Researcher: The target is a LamG domain-containing protein from Streptomyces: MLKLTGTTGYAATTGPATDTSKSFTVSAWVNLTSLAANSTFVSQSDTAGNSSGFQPYYSSGAHAWAFNLHNDNTGTSFTGTYGGTPAIGQWAHLVGVYDASTNHITLYVNGRQVDTKAFGGTPWNATGPVQIGRRGALGSYAEYANSEMSDIHLYNTALPPPTPPRPVTTRPSPKSTEQ

The starting nanobody, numbered sequentially, is: QVQLVESGGGLVQAGGSLRLSCAASGNTFNLIDAGWYRQTPGSQRELVATIGFGLDGKAGNTNYVDSVKGRFTISGDNAKNTVYLQMSSLKPEDTAVYYCNLEFMGSDGYTGYYYWGQGTQVTVSS

The predicted pose of the binder on its target:
């Protein structure tokens, strides 16, 4: 379990994990600590740090869970999916899917599809490292997550719809890859 | 095509007030999120305040970094695509270039756009 405080915490890989011009799936369990600002949970940016090839996040502006793909590597526009009702202290399972065969992006929250949109950009490959807990913006980083996170997965395919988490009196138990 | 007009920066004495504004013109997109950020030389741009309007355009959450809570107020007029930052009880450490960021939803209901202002200098003298 990773706990990020919204200011400087992050993790990063040494390079890209997926070709964002093709089909992919990103999933994570997240538990917001604050609703005060955008929290980007996972992203993969262009090498200049302007645009996200994908970005599951909490949008304080939209008051919703979100999954965006930026339309190109200039940092000027994106195609967004939005839904759900984010809350502090509740684990949520987010899945973002880009299906290149249909050119659609889809957001699932707790196993339910909350939105789907045709991608409005030309598919492009973000070749920068995966960033956990922030995104590239203006040649730097922004939207530092204020959240706990667990079970972050990236897949090089458009996975089928996830199964809703079963209802329990305790929070879901995300998979752990403890050292 | 969209033009941002920032105003309201300048030189002010400690304890004084300034009101920054940021207005977009050119096209009528739906403003869904806005924020003010600041930057000092040698540092990364940092969040100051945000305001969300939701996808339905209703005024919603305002958020502030701890160092400005109780002194700064962000507000917006979604119909005019304009955002304000009222700064009160200014301190020398508030000296920075202030940037507005506007996030719009296009008429298709799913294409978003980011616009950044060129920045306005705020200088607080002791």
């Amino acid at each position: 379990m990773l706990k990020l405080t919204g200011t400087t915490g992050y993790a990063a890989t040494t390079g890209p994990a997926t070709d964002t011009s093709k089909s992919f799936t990103v999933s994570a369990w997240v538990n917001l600590t604050s609703l005060a600002a955008n929290s980007t949970f996972v992203s993969q940016s262009d090498t200049a740090g302007n645009s996200s090839g994908f970005q599951p996040y909490y949008s304080s502006g939209a008051h919703a869970w979100a999954f965006n793909l930026h339309n190109d590597n200039t940092g000027t526009s994106f195609t967004g999916t939005y839904g759900g009702t984010p809350a502090i202290g509740q684990w949520a399972h987010l899945v973002g899917v880009y299906d290149a065969s249909t050119n659609h992006i889809t957001l699932y929250v707790n196993g339910r599809q909350v939105d789907t949109k045709a991608f409005g950009g030309t598919p492009w490959n973000a070749t920068g490292p995966v960033q956990i807990g922030r995104r590239g913006a203006l040649g730097s980083y922004a939207e530092y997550a204020n959240s706990e996170m667990s079970d972050i997965h990236l897949y090089n395919t458009a996975l089928p719809p996830p199964t809703p988490p079963r209802p329990v009196t305790t929070r879901p138990s995300p998979k752990s890859t403890e050292q | 095509q969209v033009q941002l007009v920032e105003s309201g920066g300048g030189l002010v004495q400690a304890g004084g007030s300034l009101r920054l504004s940021c207005a977009a013109s050119g096209n009528t997109f739906n403003l869904i999120d806005a924020g003010w950020y600041r930057q000092t030389p040698g540092s990364q741009r940092e969040l100051v305040a945000t305001i969300g309007f939701g996808l339905d355009g209703k005024a919603g959450n305002t958020n502030y970094v701890d160092s400005v809570k109780g002194r700064f107020t962000i507000s917006g007029d979604n119909a005019k695509n304009t955002v304000y930052l009222q700064m009160s009880s200014l301190k020398p450490e508030d000296t920075a270039v202030y940037y507005c960021n506007l996030e719009f939803m296009g008429s298709d209901g799913y294409t978003g756009y980011y616009y950044w202002g060129q920045g306005t200098q705020v200088t607080v003298s002791s």

Modeller: All structures and binding effects here are computed predictions, not measurements.

Researcher: What affinity change is expected from T111S in CDR3?

Modeller: A large decrease. Thr111 only grazes target Asn71 and Phe78, yet removing its methyl group leaves no reliable binding pose. Those light contacts don't explain the loss.

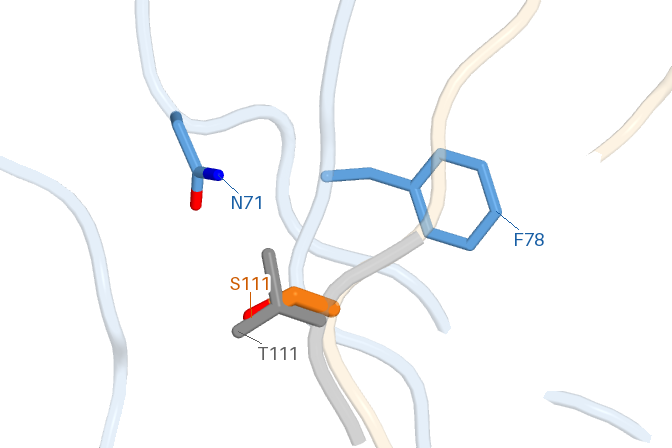
T111S, old side chain gray and new orange, with target Asn71 and Phe78 in blue. In every panel, a dashed line is a polar contact in that particular model; a bond that most other predictions lack is treated as absent in the text.

Researcher: Summarise the consequence of D33Q, G52N and G109S, one in each CDR.

Modeller: Enhanced predicted binding, so this becomes the working design. Gly52 hardly reaches the target, whereas Asn52 packs against target Ser60 and hydrogen-bonds to it. Gln33 still rests on target Gly61, and Ser109 makes no steady contact. Pairing an amide with serine plausibly helps, but no mutation is isolated.

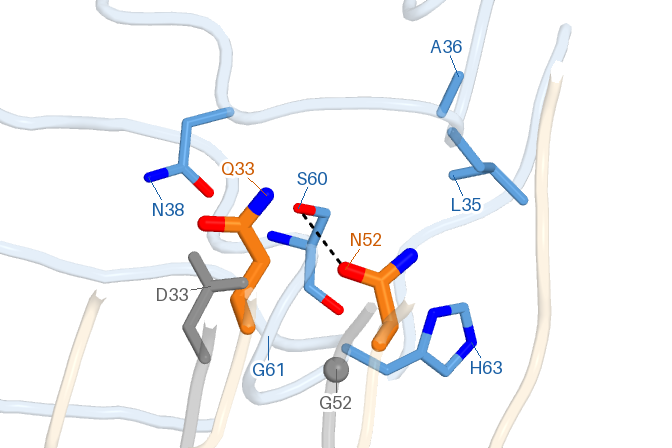
G52N and D33Q with target Asn38, Ser60, Gly61 and His63.

Researcher: True or false: I32V in CDR1 changes the working design's binding very little.

Modeller: False; modelled binding deteriorates sharply. Valine sits against target Gly61, which isoleucine only brushes, but binder Gly54 loses its backbone hydrogen bond to that residue. The smaller side chain may let the loops shift.

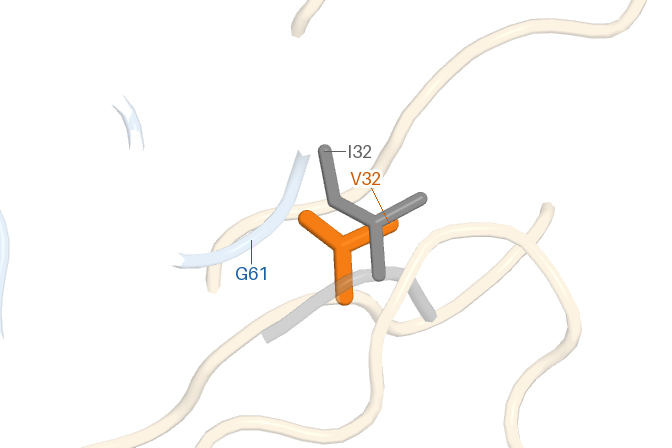
I32V beside target Gly61.

Researcher: Explain briefly how N52L, E103D and Y110R change binding.

Modeller: They severely erode predicted binding, leaving no dependable pose. In the working design, Asn52 and Glu103 hydrogen-bond to target Ser60 and Asn38 respectively, and Tyr110 lies against target Thr79 and Lys117. Leucine lacks the amide, aspartate has less reach, and arginine might repel the lysine.

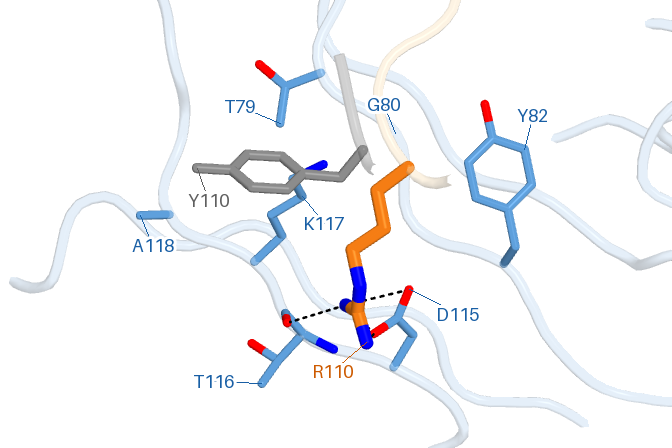
Y110R with target Thr79, Gly80 and Lys117.

Researcher: Is Y113V in CDR3 likely to make the binder stickier?

Modeller: No, it is predicted to be less sticky. Tyrosine rests on target Ser77, while valine touches both Ser77 and Thr76, so the contacts offer no clear explanation.

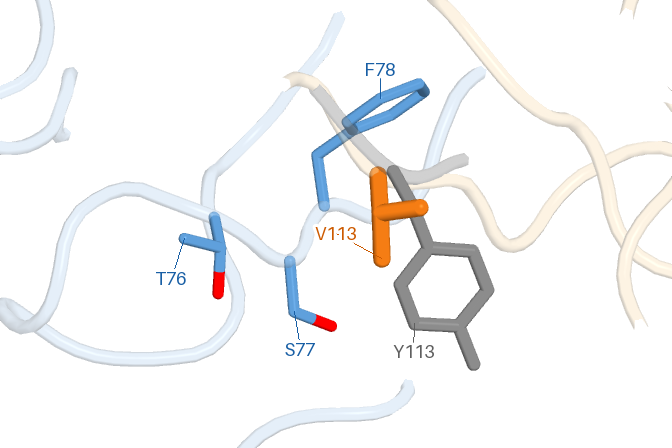
Y113V with target Thr76, Ser77 and Phe78.

Researcher: How is affinity expected to change with G112S, Y113R and Y114F?

Modeller: It falls steeply, and no credible complex emerges. Binder Gly112 and Tyr114 normally make backbone hydrogen bonds to target Phe78 and Thr76, with Tyr113 on target Ser77 between them. Changing the whole stretch may upset this strand-like pairing.

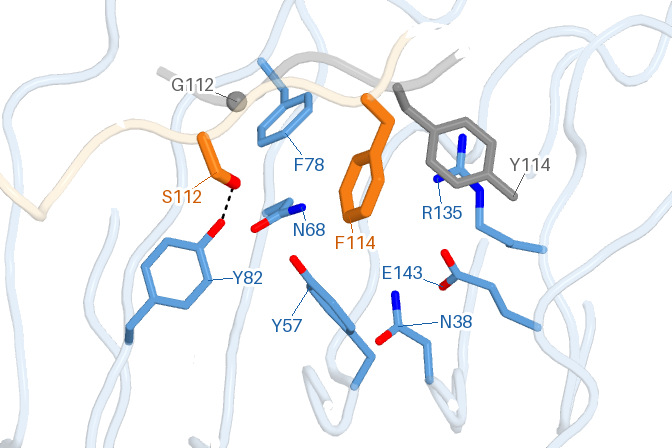
Y114F and G112S with target Phe78, Tyr82 and Arg135.

Researcher: Sum up the effect of Y110W, T111S and Y114N.

Modeller: Reduced predicted binding. Trp110 keeps tyrosine's contacts, and Ser111 remains marginal. Asn114 keeps the backbone bond but loses the packing against target Arg135 and Ala137, a possible cost of removing the ring. A pose survives here despite T111S, so that mutation's effect seems to depend on context.

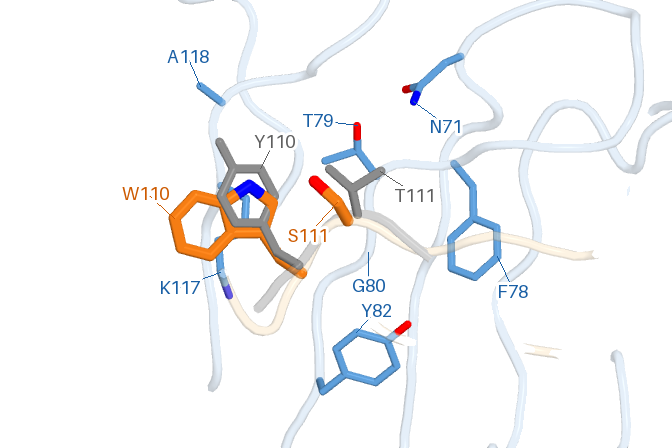
Y110W and T111S with target Phe78, Thr79 and Lys117.

Researcher: True or false: N52S, L55W and G112L make little difference.

Modeller: False; computed binding deteriorates greatly, with no trustworthy pose. Serine shortens the side chain that bonds target Ser60, tryptophan adds bulk by target Ala62, and leucine adds a branch by target Phe78. Lost reach or crowding could be responsible.

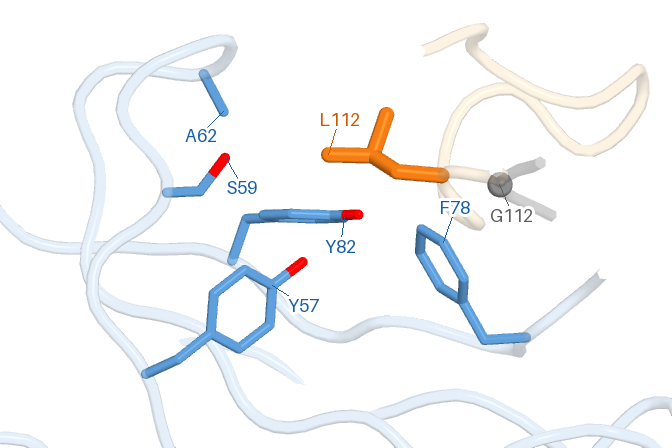
G112L laid onto the earlier pose, with target Phe78 and Tyr82.

Researcher: What do I32F, N52G and L55R do?

Modeller: They erode modelled binding. Phe32 gains packing on target Gly61 and Ala62, and position 55 trades target Ala62 for Tyr82. Gly52 gives up the hydrogen bond to target Ser60, which may outweigh the new packing.

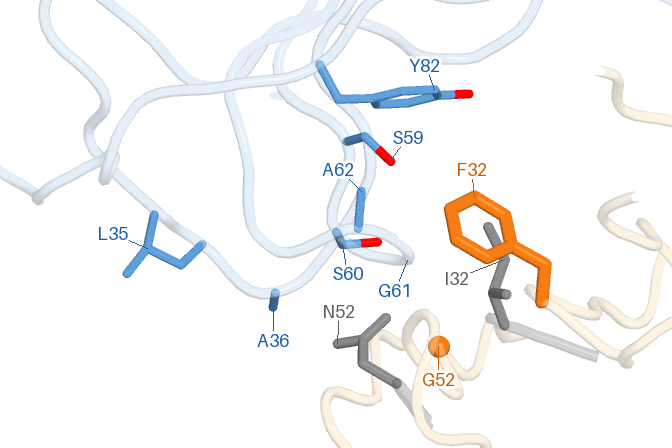
N52G and I32F with target Ser60, Gly61 and Ala62.

Researcher: Are I32L, N52G and Y114E likely to tighten binding?

Modeller: No, weaker binding is predicted. Leu32 makes only light contact, and Gly52 again forfeits the bond to target Ser60. Glu114 replaces ring packing with a salt bridge to target Arg135, but also approaches target Glu143, whose like charge may offset the attraction.

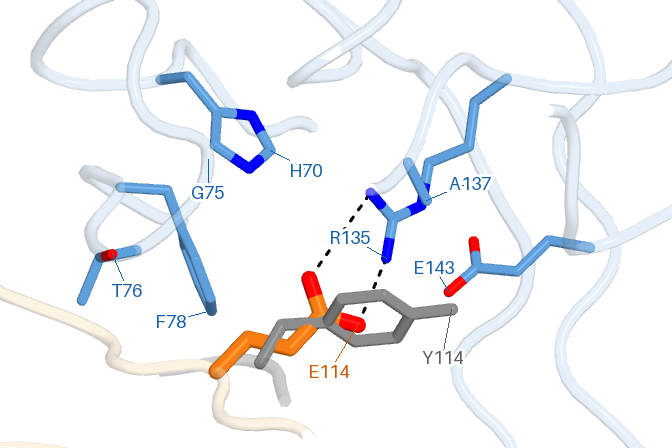
Y114E with target Thr76, Arg135 and Glu143.

Researcher: What is the expected affinity change for G54E, Y110F and Y114L?

Modeller: A large decrease. Glu54 hydrogen-bonds to target His63 but loses glycine's backbone bond to target Gly61, suggesting that CDR2 needs glycine's flexibility here. Phe110 preserves tyrosine's contacts, while Leu114 loses packing on target Arg135 and Ala137, which may also matter.

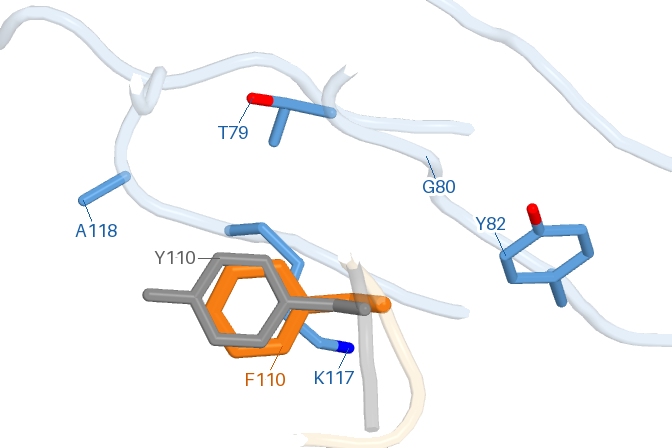
Y110F with target Thr79, Gly80 and Lys117.

Researcher: Summarise the binding consequence of G112M in CDR3.

Modeller: Enhanced binding is predicted, and Met112 joins the working design. It keeps glycine's backbone bond to target Phe78 and adds packing against that residue. A flexible, nonpolar side chain probably suits this aromatic surface. Binder Leu55 also gains contact with target Tyr82, though binder Glu103 loses its bond to target Asn38.

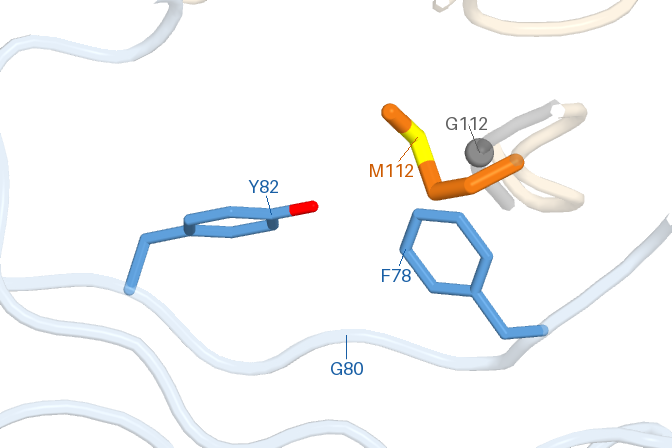
G112M with target Phe78, Gly80 and Tyr82.

Researcher: True or false: T50Y, E103Y and T111S barely alter binding.

Modeller: False; predicted binding deteriorates badly, and the binder's placement becomes uncertain. Thr50 skims target Ala36 and Glu103 lies against target Phe78, and tyrosines may not fit there. T111S, already harmful alone, could also contribute.

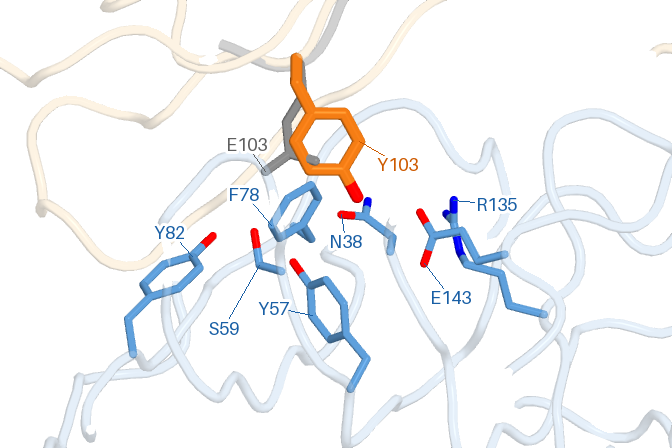
E103Y laid onto the earlier pose, with target Asn38, Phe78 and Glu143.

Researcher: Explain briefly how I32L, Y110M and M112S affect binding.

Modeller: They heavily erode computed binding, leaving no convincing pose. Serine is probably too small to replace methionine against target Phe78. This step also swaps out Ile32, now against target Gly61 and Ala62, and Tyr110, against target Thr79 and Lys117, so the cause is unresolved.

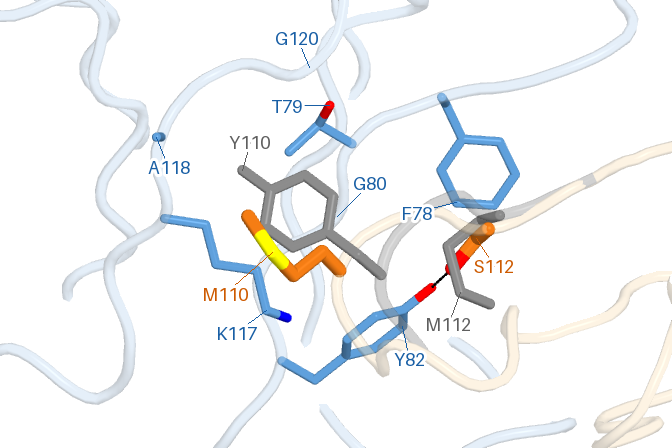
M112S and Y110M with target Phe78, Thr79 and Lys117.

Researcher: Are F53Y, F104Y and Y110N likely to make the binder stickier?

Modeller: Yes, it is predicted to be stickier, and all three carry forward. Asn110 sheds the ring's packing but keeps a hydrogen bond to the backbone of target Ala118. Tyr53 in CDR2 only brushes target Gly61 and His63, and position 104 in CDR3 still has no steady contact. Framework Gln44 regains a bond to target Tyr144, but the contacts don't clearly explain the gain.

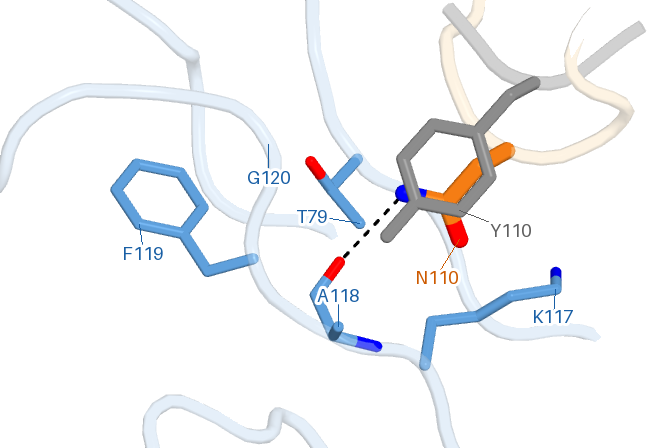
Y110N with target Thr79, Lys117 and Ala118.

Researcher: What should G54D, N110L and Y113D do to affinity?

Modeller: A large decrease is expected, with no reliable pose. Asp54 may strain the backbone that bonds target Gly61, leucine's side chain cannot hydrogen-bond to target Ala118, and Asp113 removes the ring on target Ser77. Any of these could contribute.

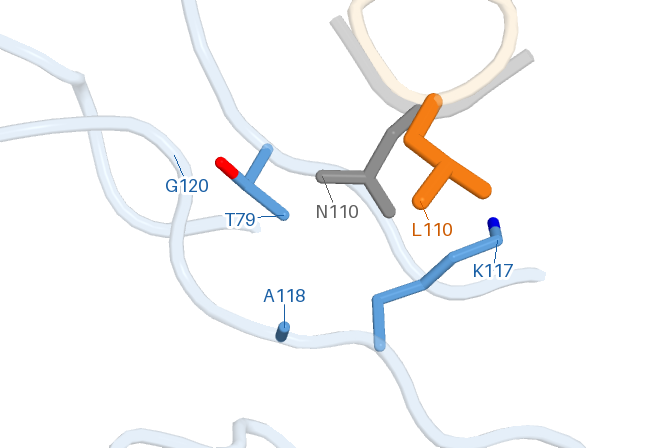
N110L laid onto the earlier pose, with target Lys117 and Ala118.

Researcher: Sum up the effect of I32V, N52D and Y53G.

Modeller: Reduced modelled binding. Val32 keeps isoleucine's contacts, and Gly53 remains peripheral. Asp52 leaves target Ser60 and hydrogen-bonds to target His63, while binder Asn61 loses its own bond to that histidine. This exchange, or a looser CDR2, may be costly.

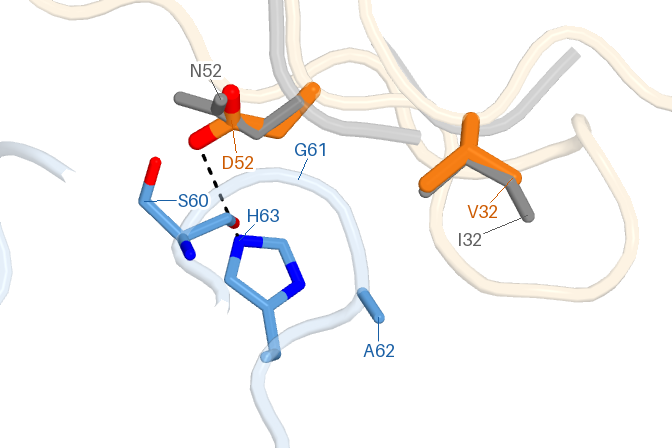
N52D and I32V with target Ser60, Gly61, Ala62 and His63.

Researcher: True or false: Y113R alone changes binding very little.

Modeller: False; predicted binding deteriorates. Arginine only grazes target Ser77, where tyrosine packs, and binder Asn110 and Tyr115 lose their holds on target Ala118 and Thr76 respectively. The ring may help seat CDR3.

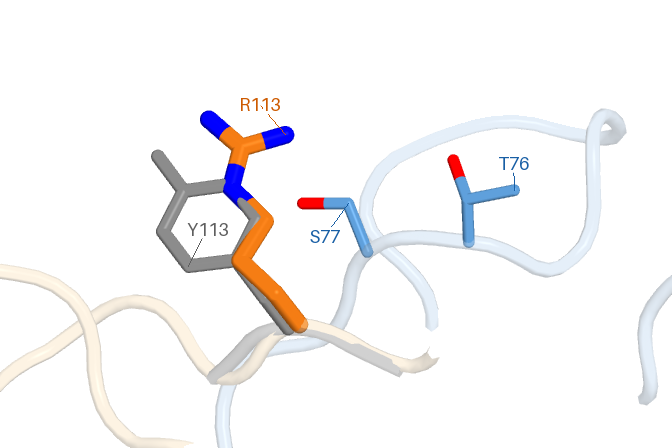
Y113R with target Thr76 and Ser77.

Researcher: Which design comes out best?

Modeller: The one carrying D33Q, G52N, F53Y, F104Y, G109S, Y110N and G112M, predicted to bind far better than the start: QVQLVESGGGLVQAGGSLRLSCAASGNTFNLIQAGWYRQTPGSQRELVATINYGLDGKAGNTNYVDSVKGRFTISGDNAKNTVYLQMSSLKPEDTAVYYCNLEYMGSDSNTMYYYWGQGTQVTVSS

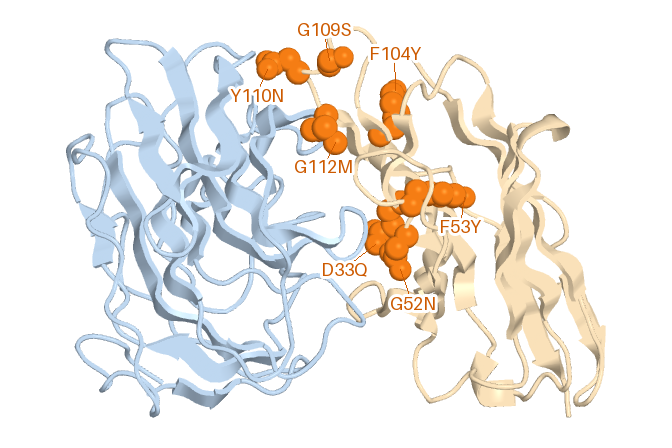
The final complex, target pale blue and binder pale orange, with mutated side chains as orange spheres.

Researcher: What does this target want from a binder?

Modeller: The predictions favor a CDR3 whose backbone pairs with target Thr76 and Phe78 through positions 114 and 112. Methionine at 112, packing against target Phe78 and Tyr82, is the only gain isolated to one mutation. They also favor keeping threonine at 111 and tyrosine at 113 and, on evidence from combined mutations, Glu103, Tyr114 and a hydrogen-bond donor at 110.

Around target Ser60 to His63, they favor nonpolar Ile32 and Leu55, amides at 33 and 52, and glycine at 54. In the framework, Gln44 hydrogen-bonds to target Ser140 and Tyr144, while Arg45 and Trp116 cover target Leu138.

The predictions argue against trimming binder Ile32 or Thr111 or replacing the Tyr113 ring and, less certainly, against acidic side chains at 52, 54 or 114, even where they form a new polar contact.